# A helical minibinder against a MerR-type protein from Porphyromonas

A lone glycine interrupts a stripe of hydrophobic side chains on the long final helix of our target, an HTH merR-type domain-containing protein from Porphyromonas. The 94-residue minibinder lays two helices along this stripe, and its second helix also reaches the target's N-terminal region. All structures and binding outcomes here are predictions, with no measurements behind them.

The target sequence, possibly one domain of the protein: MCMTIGELAQMYGITESILRYWEKCKLISPRKSKKGTRYYHKKDVEQVDRVYYLVQEQGFTVEAAKRKLSEKQPSDGKSVVDKLMEIKAGIDALIEQCDYIIERREKSEHS

The starting binder: SKKIKKIIREILLTILKLLIKLKKKLKMLRKEIKKRKAEGKKEEEKEIEEEEEEVNKIQRKKNRYLNLSKFYYDMDLKPDGDKELSNMFKDLFQ

The two are predicted to dock like this:
Amino acid sequence: MCMTIGELAQMYGITESILRYWEKCKLISPRKSKKGTRYYHKKDVEQVDRVYYLVQEQGFTVEAAKRKLSEKQPSDGKSVVDKLMEIKAGIDALIEQCDYIIERREKSEHS
Amino acid sequence: SKKIKKIIREILLTILKLLIKLKKKLKMLRKEIKKRKAEGKKEEEKEIEEEEEEVNKIQRKKNRYLNLSKFYYDMDLKPDGDKELSNMFKDLFQ
Repeated sequence: MCMTIGELAQMYGITESILRYWEKCKLISPRKSKKGTRYYHKKDVEQVDRVYYLVQEQGFTVEAAKRKLSEKQPSDGKSVVDKLMEIKAGIDALIEQCDYIIERREKSEHS
Repeated sequence: SKKIKKIIREILLTILKLLIKLKKKLKMLRKEIKKRKAEGKKEEEKEIEEEEEEVNKIQRKKNRYLNLSKFYYDMDLKPDGDKELSNMFKDLFQ
């Protein structure tokens, strides 16, 4: 099972042009069909996720992201179970951040 | 194997329950921000904008985790037919 460029762009809320630009910059290397249609297999989607995180969330330039991605990746060789546990931990942390904001507001209202 | 898929399902179910909880907390925080903006106190404008940006960052990270969870579900469990998880994803993407 794999994803098309349109499905992946929609998944991240970015344009297909951005994904093609990342390919041009060699940040990602999706496979192409005989007709030239791009397909993203599991490893390709995970690489797009790493690029998205560095560029769109952390604000790295494409060049800085490229250097960062050439380093050994902590996620390499991890099972699906390990990856899902990391996602769970990330969500737990986001819930704590929400609770922190709620508590900060409540303290401000009582002072 | 069938045993590993059971483990994957249990973790995904937990993740989806947490995402539902997070969605509710974000909705509550956004309602409160909207209320404070309607009150219109100028001295609070910067603090409200900073808090809104904090909430927006959390929302974007939640969306990424939801999308990754759906991707792993589609790859590893969806072919086996799981109506409960499929319905939970449908609700979360609304």

Each step mutates the current lead, the best binder so far, and is compared with it.

## Step 1: Leu12Ile

The Leu12Ile variant should bind about as well as the current lead. Both side chains rest on target Leu84 from the binder's first helix, so moving the branch point seems to matter little. The starting design stays.

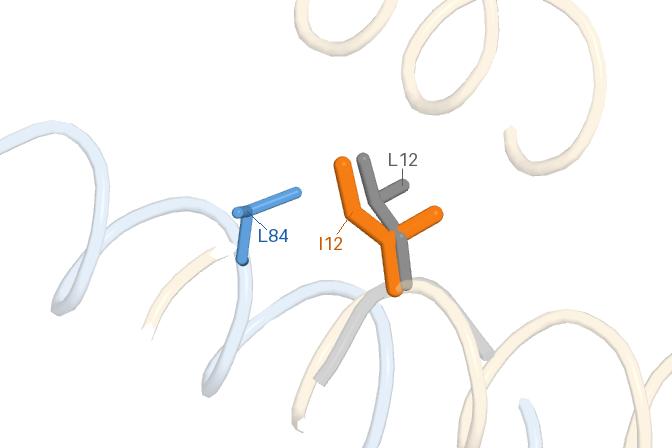
Leu12Ile beside Leu84, with the old side chain gray, the new one orange and target residues blue. These views use one predicted model apiece and draw its polar contacts as dashes; a bond that most other predictions lack is treated as absent in the text.

## Step 2: Lys61Arg/Phe71Met

For Lys61Arg/Phe71Met, in the second helix, predicted binding holds steady. Arginine lies against target Leu94 as lysine does. Methionine keeps the ring's contacts with target Lys42 and Val45, though it misses Met3. Both preserve the general chemistry, and neither is kept.

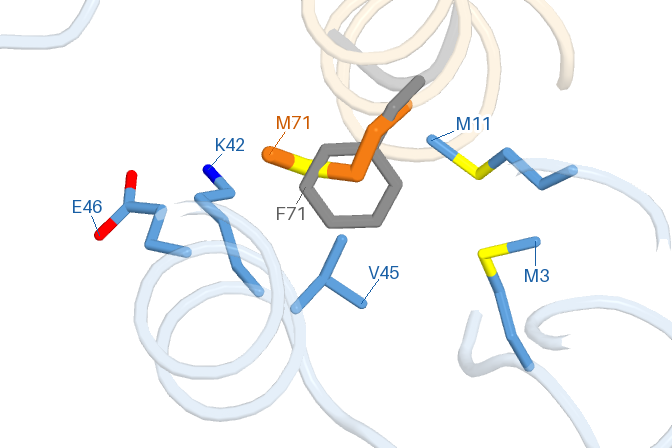
Phe71Met among target Met3, Lys42 and Val45.

## Step 3: Lys62Phe/Tyr65Leu

Lys62Phe/Tyr65Leu alters the second helix, and the modelled grip tightens. Position 62 only grazes target Leu94 with either residue. Leu65 gives up the tyrosine's contact with Leu94 but still covers target Ile87, Gly90 and Ile91. A compact aliphatic group may suit the hollow over the glycine, though the pair cannot be separated. Both mutations enter the current lead.

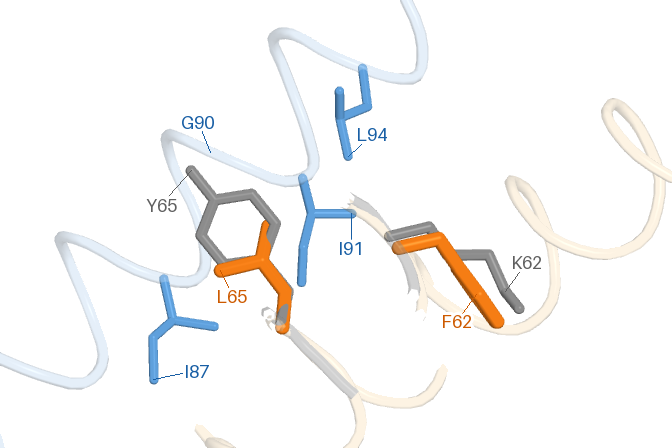
Lys62Phe/Tyr65Leu near target Ile87, Gly90, Ile91 and Leu94.

## Step 4: Leu22Tyr/Asp76Asn

The Leu22Tyr/Asp76Asn variant should bind less tightly than the current lead. In the first helix, Tyr22 keeps target Ile95 but leaves Leu94, reaching Cys98 and hydrogen bonding to Asp99. Binder Lys21 and Lys25 lose Ile95, suggesting that the ring disturbs its neighbors. Asn76 still touches target Val80, minus the aspartate's charge. Either mutation could be responsible, and both are dropped.

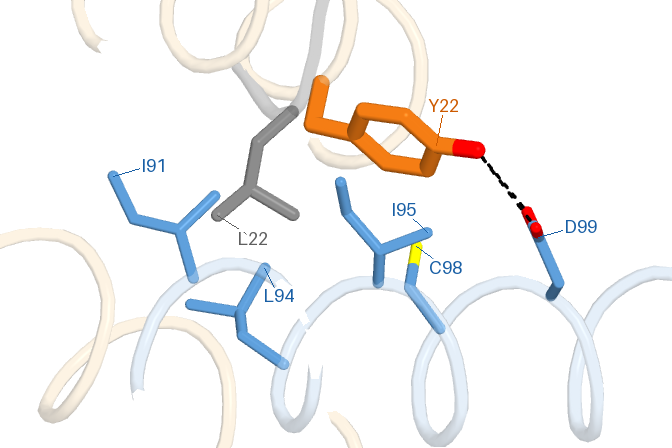
Leu22Tyr with target Leu94, Ile95, Cys98 and Asp99.

## Step 5: Leu68Gln

With Leu68Gln, the expected affinity is about unchanged. Leucine sits against target Asp49 and Ile87, whereas glutamine hydrogen bonds to Asp49. That bond may offset the lost packing and binder Tyr72's lost hydrogen bond to target Glu46. The current lead keeps leucine.

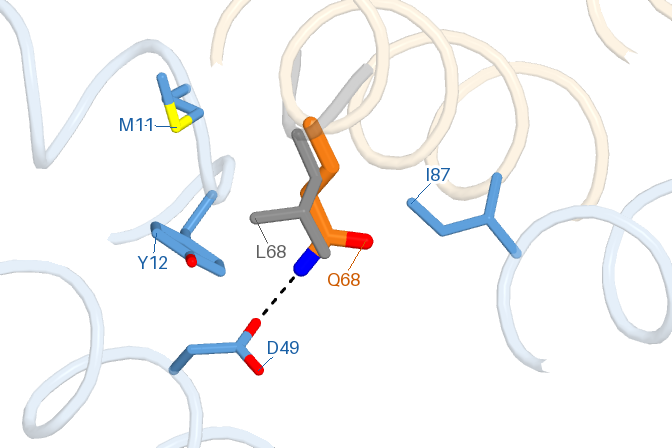
Leu68Gln near target Asp49 and Ile87.

## Step 6: Ile11Gln/Tyr72Arg

Ile11Gln/Tyr72Arg changes both helices, and the predicted hold loosens. Ile11 spans target Val81, Leu84 and Met85, but glutamine retains only Leu84. Tyr72 bridges target Lys42 and Glu46 to Lys83, Leu84 and Ile87; arginine packs only on Leu84 and brings positive charge close to Lys83. Both changes plausibly cost something, and the pair is discarded.

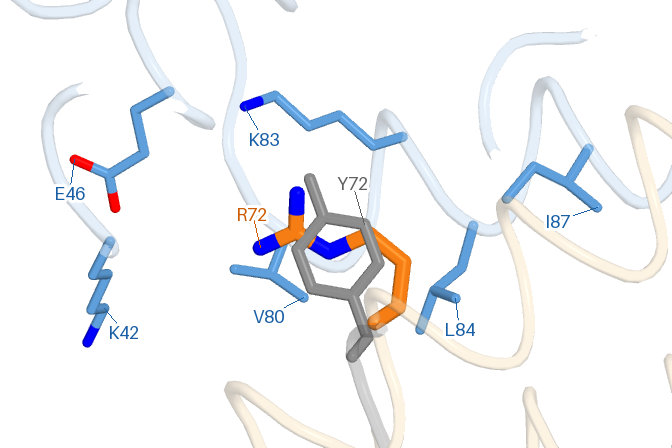
Tyr72Arg amid target Lys42, Glu46, Lys83, Leu84 and Ile87.

## Step 7: Leu12Gln

The Leu12Gln variant should bind more weakly than the current lead. Glutamine still reaches target Leu84, while binder Tyr72 slips off target Lys42. Since isoleucine is tolerated here, the likely problem is a polar amide against a hydrophobic surface. Leucine stays.

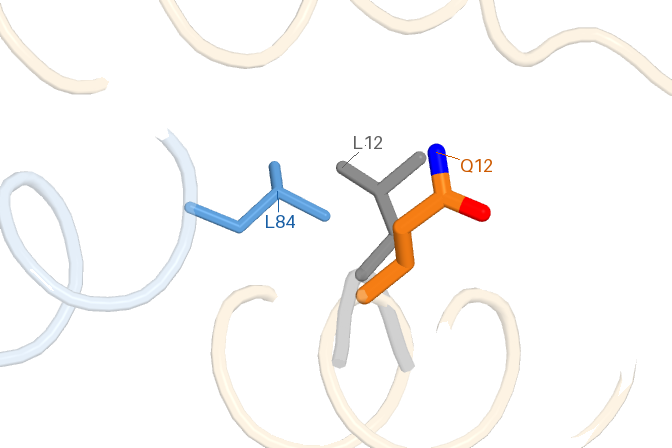
Leu12Gln against target Leu84.

## Step 8: Tyr72Phe/Met75Leu

For Tyr72Phe/Met75Leu, predicted binding worsens. Leu75 keeps methionine's contacts with target Met1 and Lys42. Phe72 holds target Lys83, Leu84 and Ile87 but loses Lys42 and, having no hydroxyl, the hydrogen bond to Glu46. That bond alone may not explain the result, since step 5 loses it without evident cost. Neither mutation is kept.

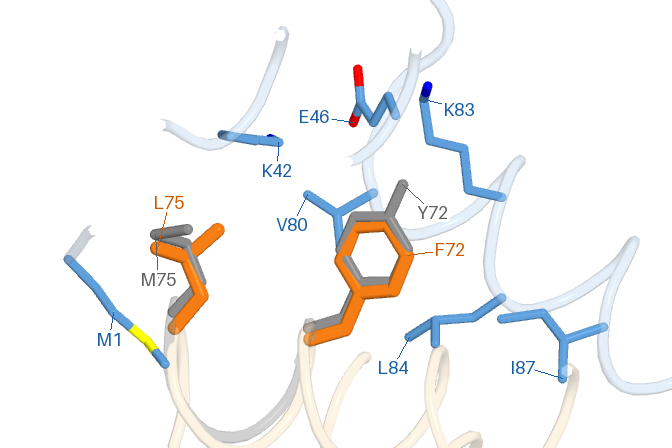
Tyr72Phe/Met75Leu with target Met1, Lys42, Glu46 and Lys83.

## Step 9: Tyr72Met

Tyr72Met changes that position alone, and the computed grip loosens. Methionine touches target Val80, Lys83 and Leu84 but lets go of Lys42, Glu46 and Ile87, and binder Leu12 loses Leu84. Tyrosine's rigid ring and polar tip seem better at spanning this mixed pocket, and it remains in the current lead.

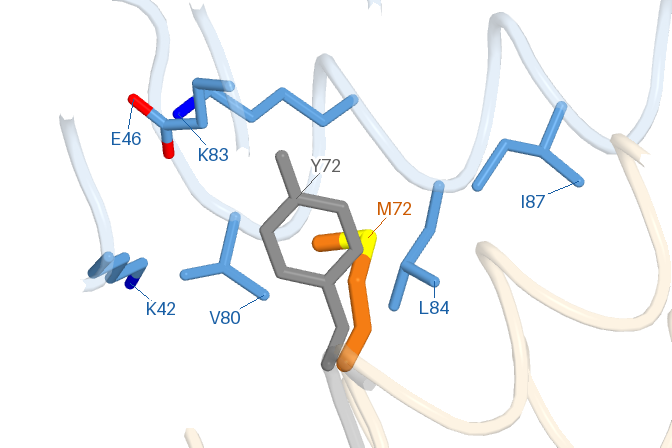
Tyr72Met among target Glu46, Val80, Lys83, Leu84 and Ile87.

## Step 10: Leu19Lys/Leu29Phe

The Leu19Lys/Leu29Phe variant should bind less well than the current lead. Leu19 packs against target Ile91, which lysine hardly reaches. Phe29 keeps target Cys98, Ile101 and Ile102 and adds Arg105, but binder Leu26 loses Cys98. A charge beside the hydrophobic stripe is my first suspect, though the larger ring could contribute. Both are dropped.

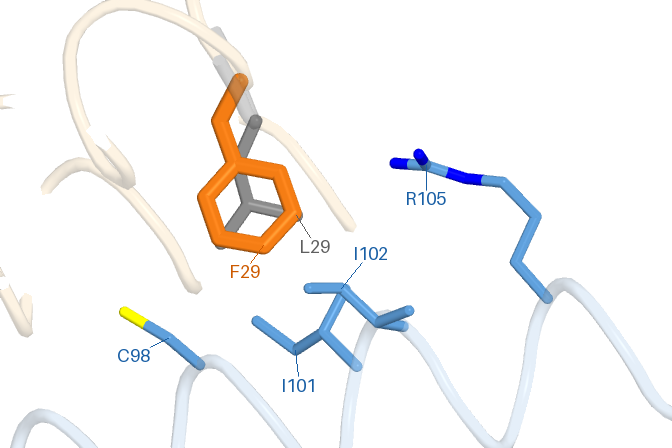
Leu29Phe beside target Cys98, Ile101, Ile102 and Arg105.

## Step 11: Met28Tyr/Arg64His

With Met28Tyr/Arg64His, predicted binding is level. Tyr28 takes over methionine's contact with target Ile102. Arg64 forms salt bridges with target Asp49 and Glu57 and lies against Tyr12, Tyr52 and Tyr53; the shorter histidine keeps only Tyr12. The contacts do not explain why this loss costs so little. The current lead is unchanged.

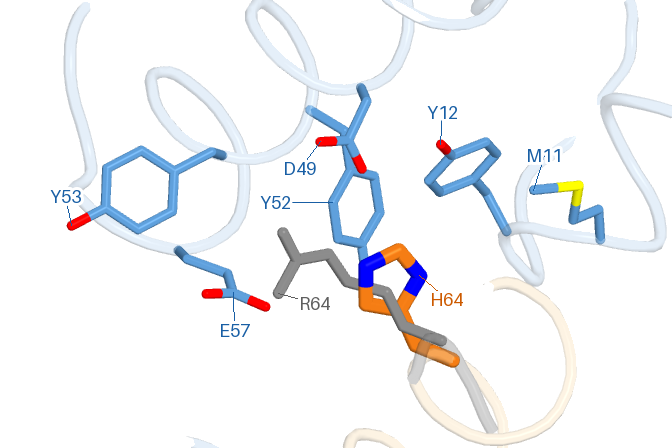
Arg64His with target Tyr12, Asp49, Tyr52, Tyr53 and Glu57.

## Step 12: Met75Ala

Met75Ala trims the end of the second helix, and the modelled grip tightens. Methionine lies against target Met1 and Lys42, whereas alanine merely brushes Met1. Binder Phe71 now packs against Met1, so the shorter side chain may make room for its neighbor. Ala75 joins the current lead.

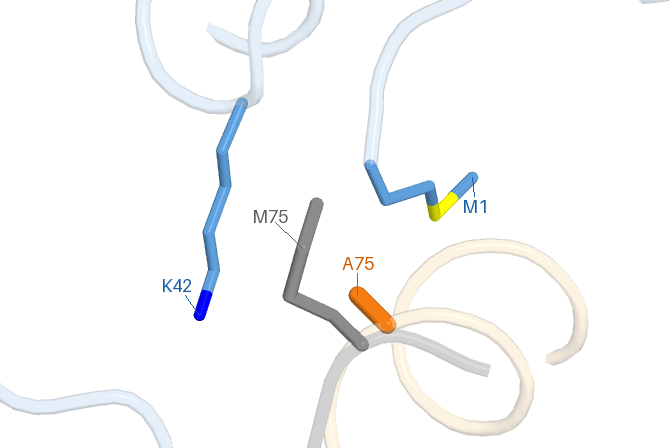
Met75Ala near target Met1 and Lys42.

## Step 13: Ile11Phe/Thr14Glu

The Ile11Phe/Thr14Glu variant should bind about as tightly as the current lead. Phe11 covers target Val81, Leu84 and Met85 just as isoleucine does, suggesting room for a larger hydrophobe. Glu14 loses threonine's contact with target Lys88 and forms no lasting salt bridge, despite the opposite charges. Neither is carried forward.

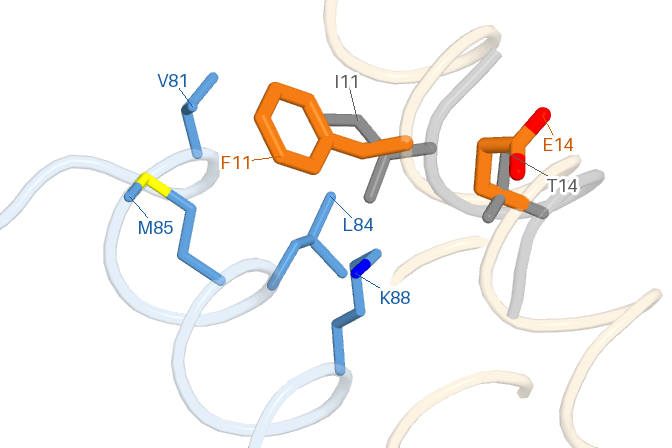
Ile11Phe/Thr14Glu with target Val81, Leu84, Met85 and Lys88.

## Step 14: Glu51Val/Ile58Gln

For Glu51Val/Ile58Gln, predicted binding falls sharply. Val51 loses glutamate's salt bridge to target Arg104 and moves from Ile101 to Gln97. Ile58 sits on target Leu94, Gln97 and Cys98, but glutamine meets Ile91 instead. The second helix appears to slide along the target, perhaps because a charge pair and a hydrophobic anchor disappear together. The pair is discarded.

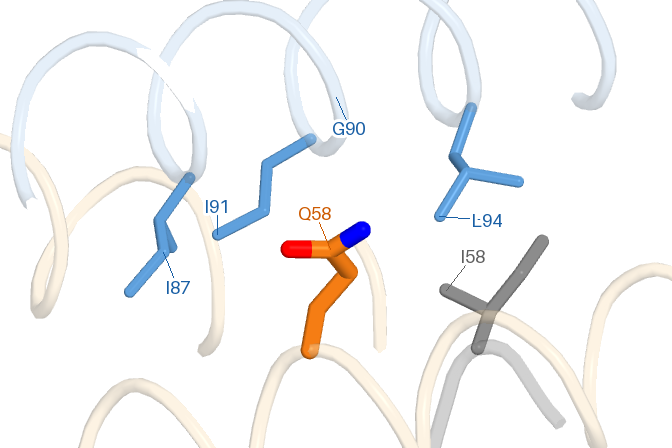
Ile58Gln near target Ile91 and Leu94, with the old binder laid onto the new pose.

## Step 15: Arg36Gln/Leu68Tyr

Arg36Gln/Leu68Tyr alters both helices, and the expected grip becomes much weaker. Gln36 replaces a like-charge encounter with target Arg105 by a hydrogen bond. Tyr68 keeps target Asp49 and Ile87 and adds Met11. These contacts look favorable and do not explain the drop. Since the smaller glutamine is tolerated at 68, the ring may crowd that space, but this is unproven. Neither mutation stays.

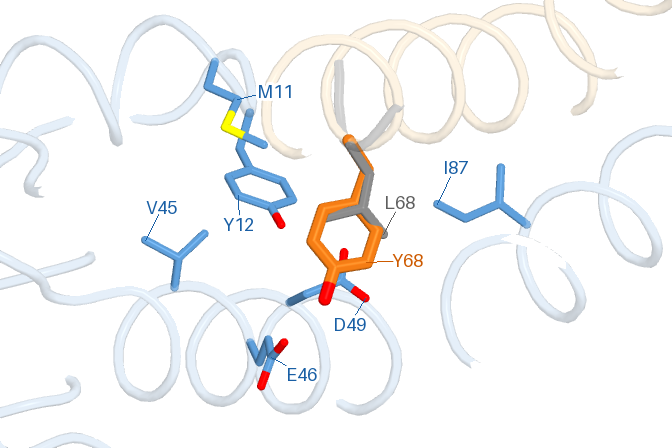
Leu68Tyr among target Met11, Asp49 and Ile87.

## Step 16: Glu54Asp/Arg64Gln

The Glu54Asp/Arg64Gln variant should bind less tightly than the current lead. Asp54 keeps the salt bridge to target Arg104 but loses Ile101, and binder Glu51 loses its own bridge to Arg104. Gln64 gives up target Asp49, Tyr52 and Tyr53 and only skims Gln10 to Tyr12. Step 11 tolerates losing the arginine, so weaker anchoring around Arg104 may share the blame. Both are dropped.

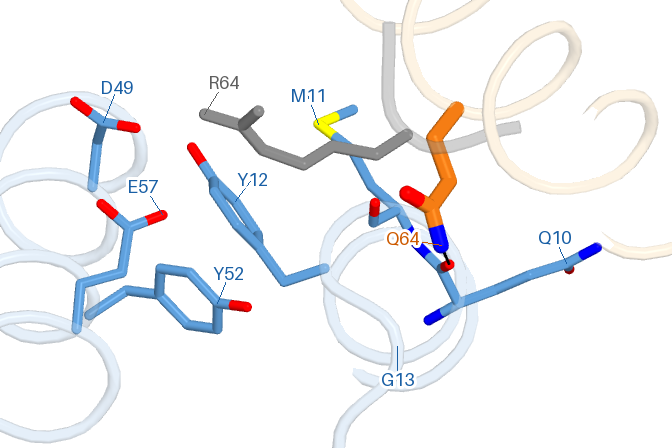
Arg64Gln near target Gln10, Met11, Tyr12, Asp49 and Tyr52.

## Step 17: Ile7Tyr/Glu51Asp

With Ile7Tyr/Glu51Asp, predicted binding stays about the same. Tyr7 rests on target Val81 as isoleucine does. Asp51 loses target Ile101 but preserves the salt bridge to Arg104, suggesting that charge matters more than length here. The current lead stands.

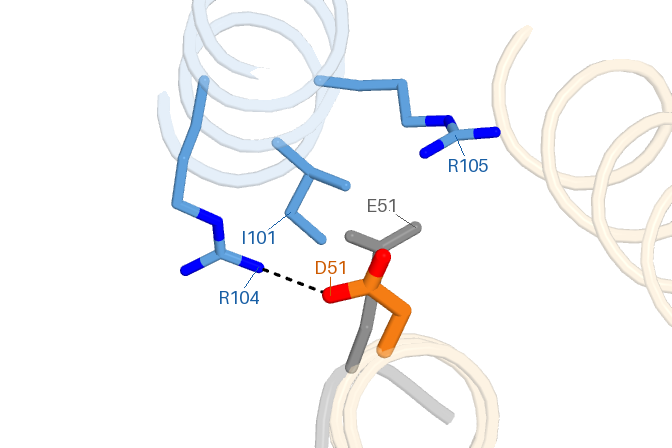
Glu51Asp with target Ile101, Arg104 and Arg105.

## What the target wants from a binder

The best design carries Lys62Phe/Tyr65Leu/Met75Ala. It is predicted to bind better than the start, with a confidently modelled interface.

Its sequence: SKKIKKIIREILLTILKLLIKLKKKLKMLRKEIKKRKAEGKKEEEKEIEEEEEEVNKIQRKFNRLLNLSKFYYDADLKPDGDKELSNMFKDLFQ

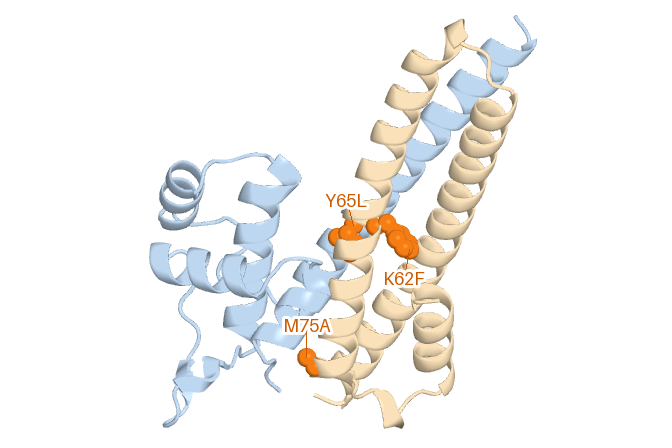
The final complex, with the target pale blue, the binder pale orange and the side chains that differ from the start as orange spheres.

The predictions favor hydrophobic cover along the target's stripe from Val80 to Ile102, supplied by binder positions 11, 12, 15, 19, 22, 29, 58 and 65. Position 12 accepts leucine or isoleucine, and leucine at 65, paired with Phe62, is preferred over the target's glycine. They also favor tyrosine at 72, linking target Glu46 to the stripe, a small residue at 75, and acids at 51 and 54 facing target Arg104. Position 68 takes leucine or glutamine, and aromatics appear tolerated at 7, 11 and 28.

The models argue against glutamine at 12 and against replacing Tyr72. More tentatively, since these come from paired mutations, they disfavor polar or charged residues at 11, 19 and 58, tyrosine at 22 or 68, and removing the charge at 51.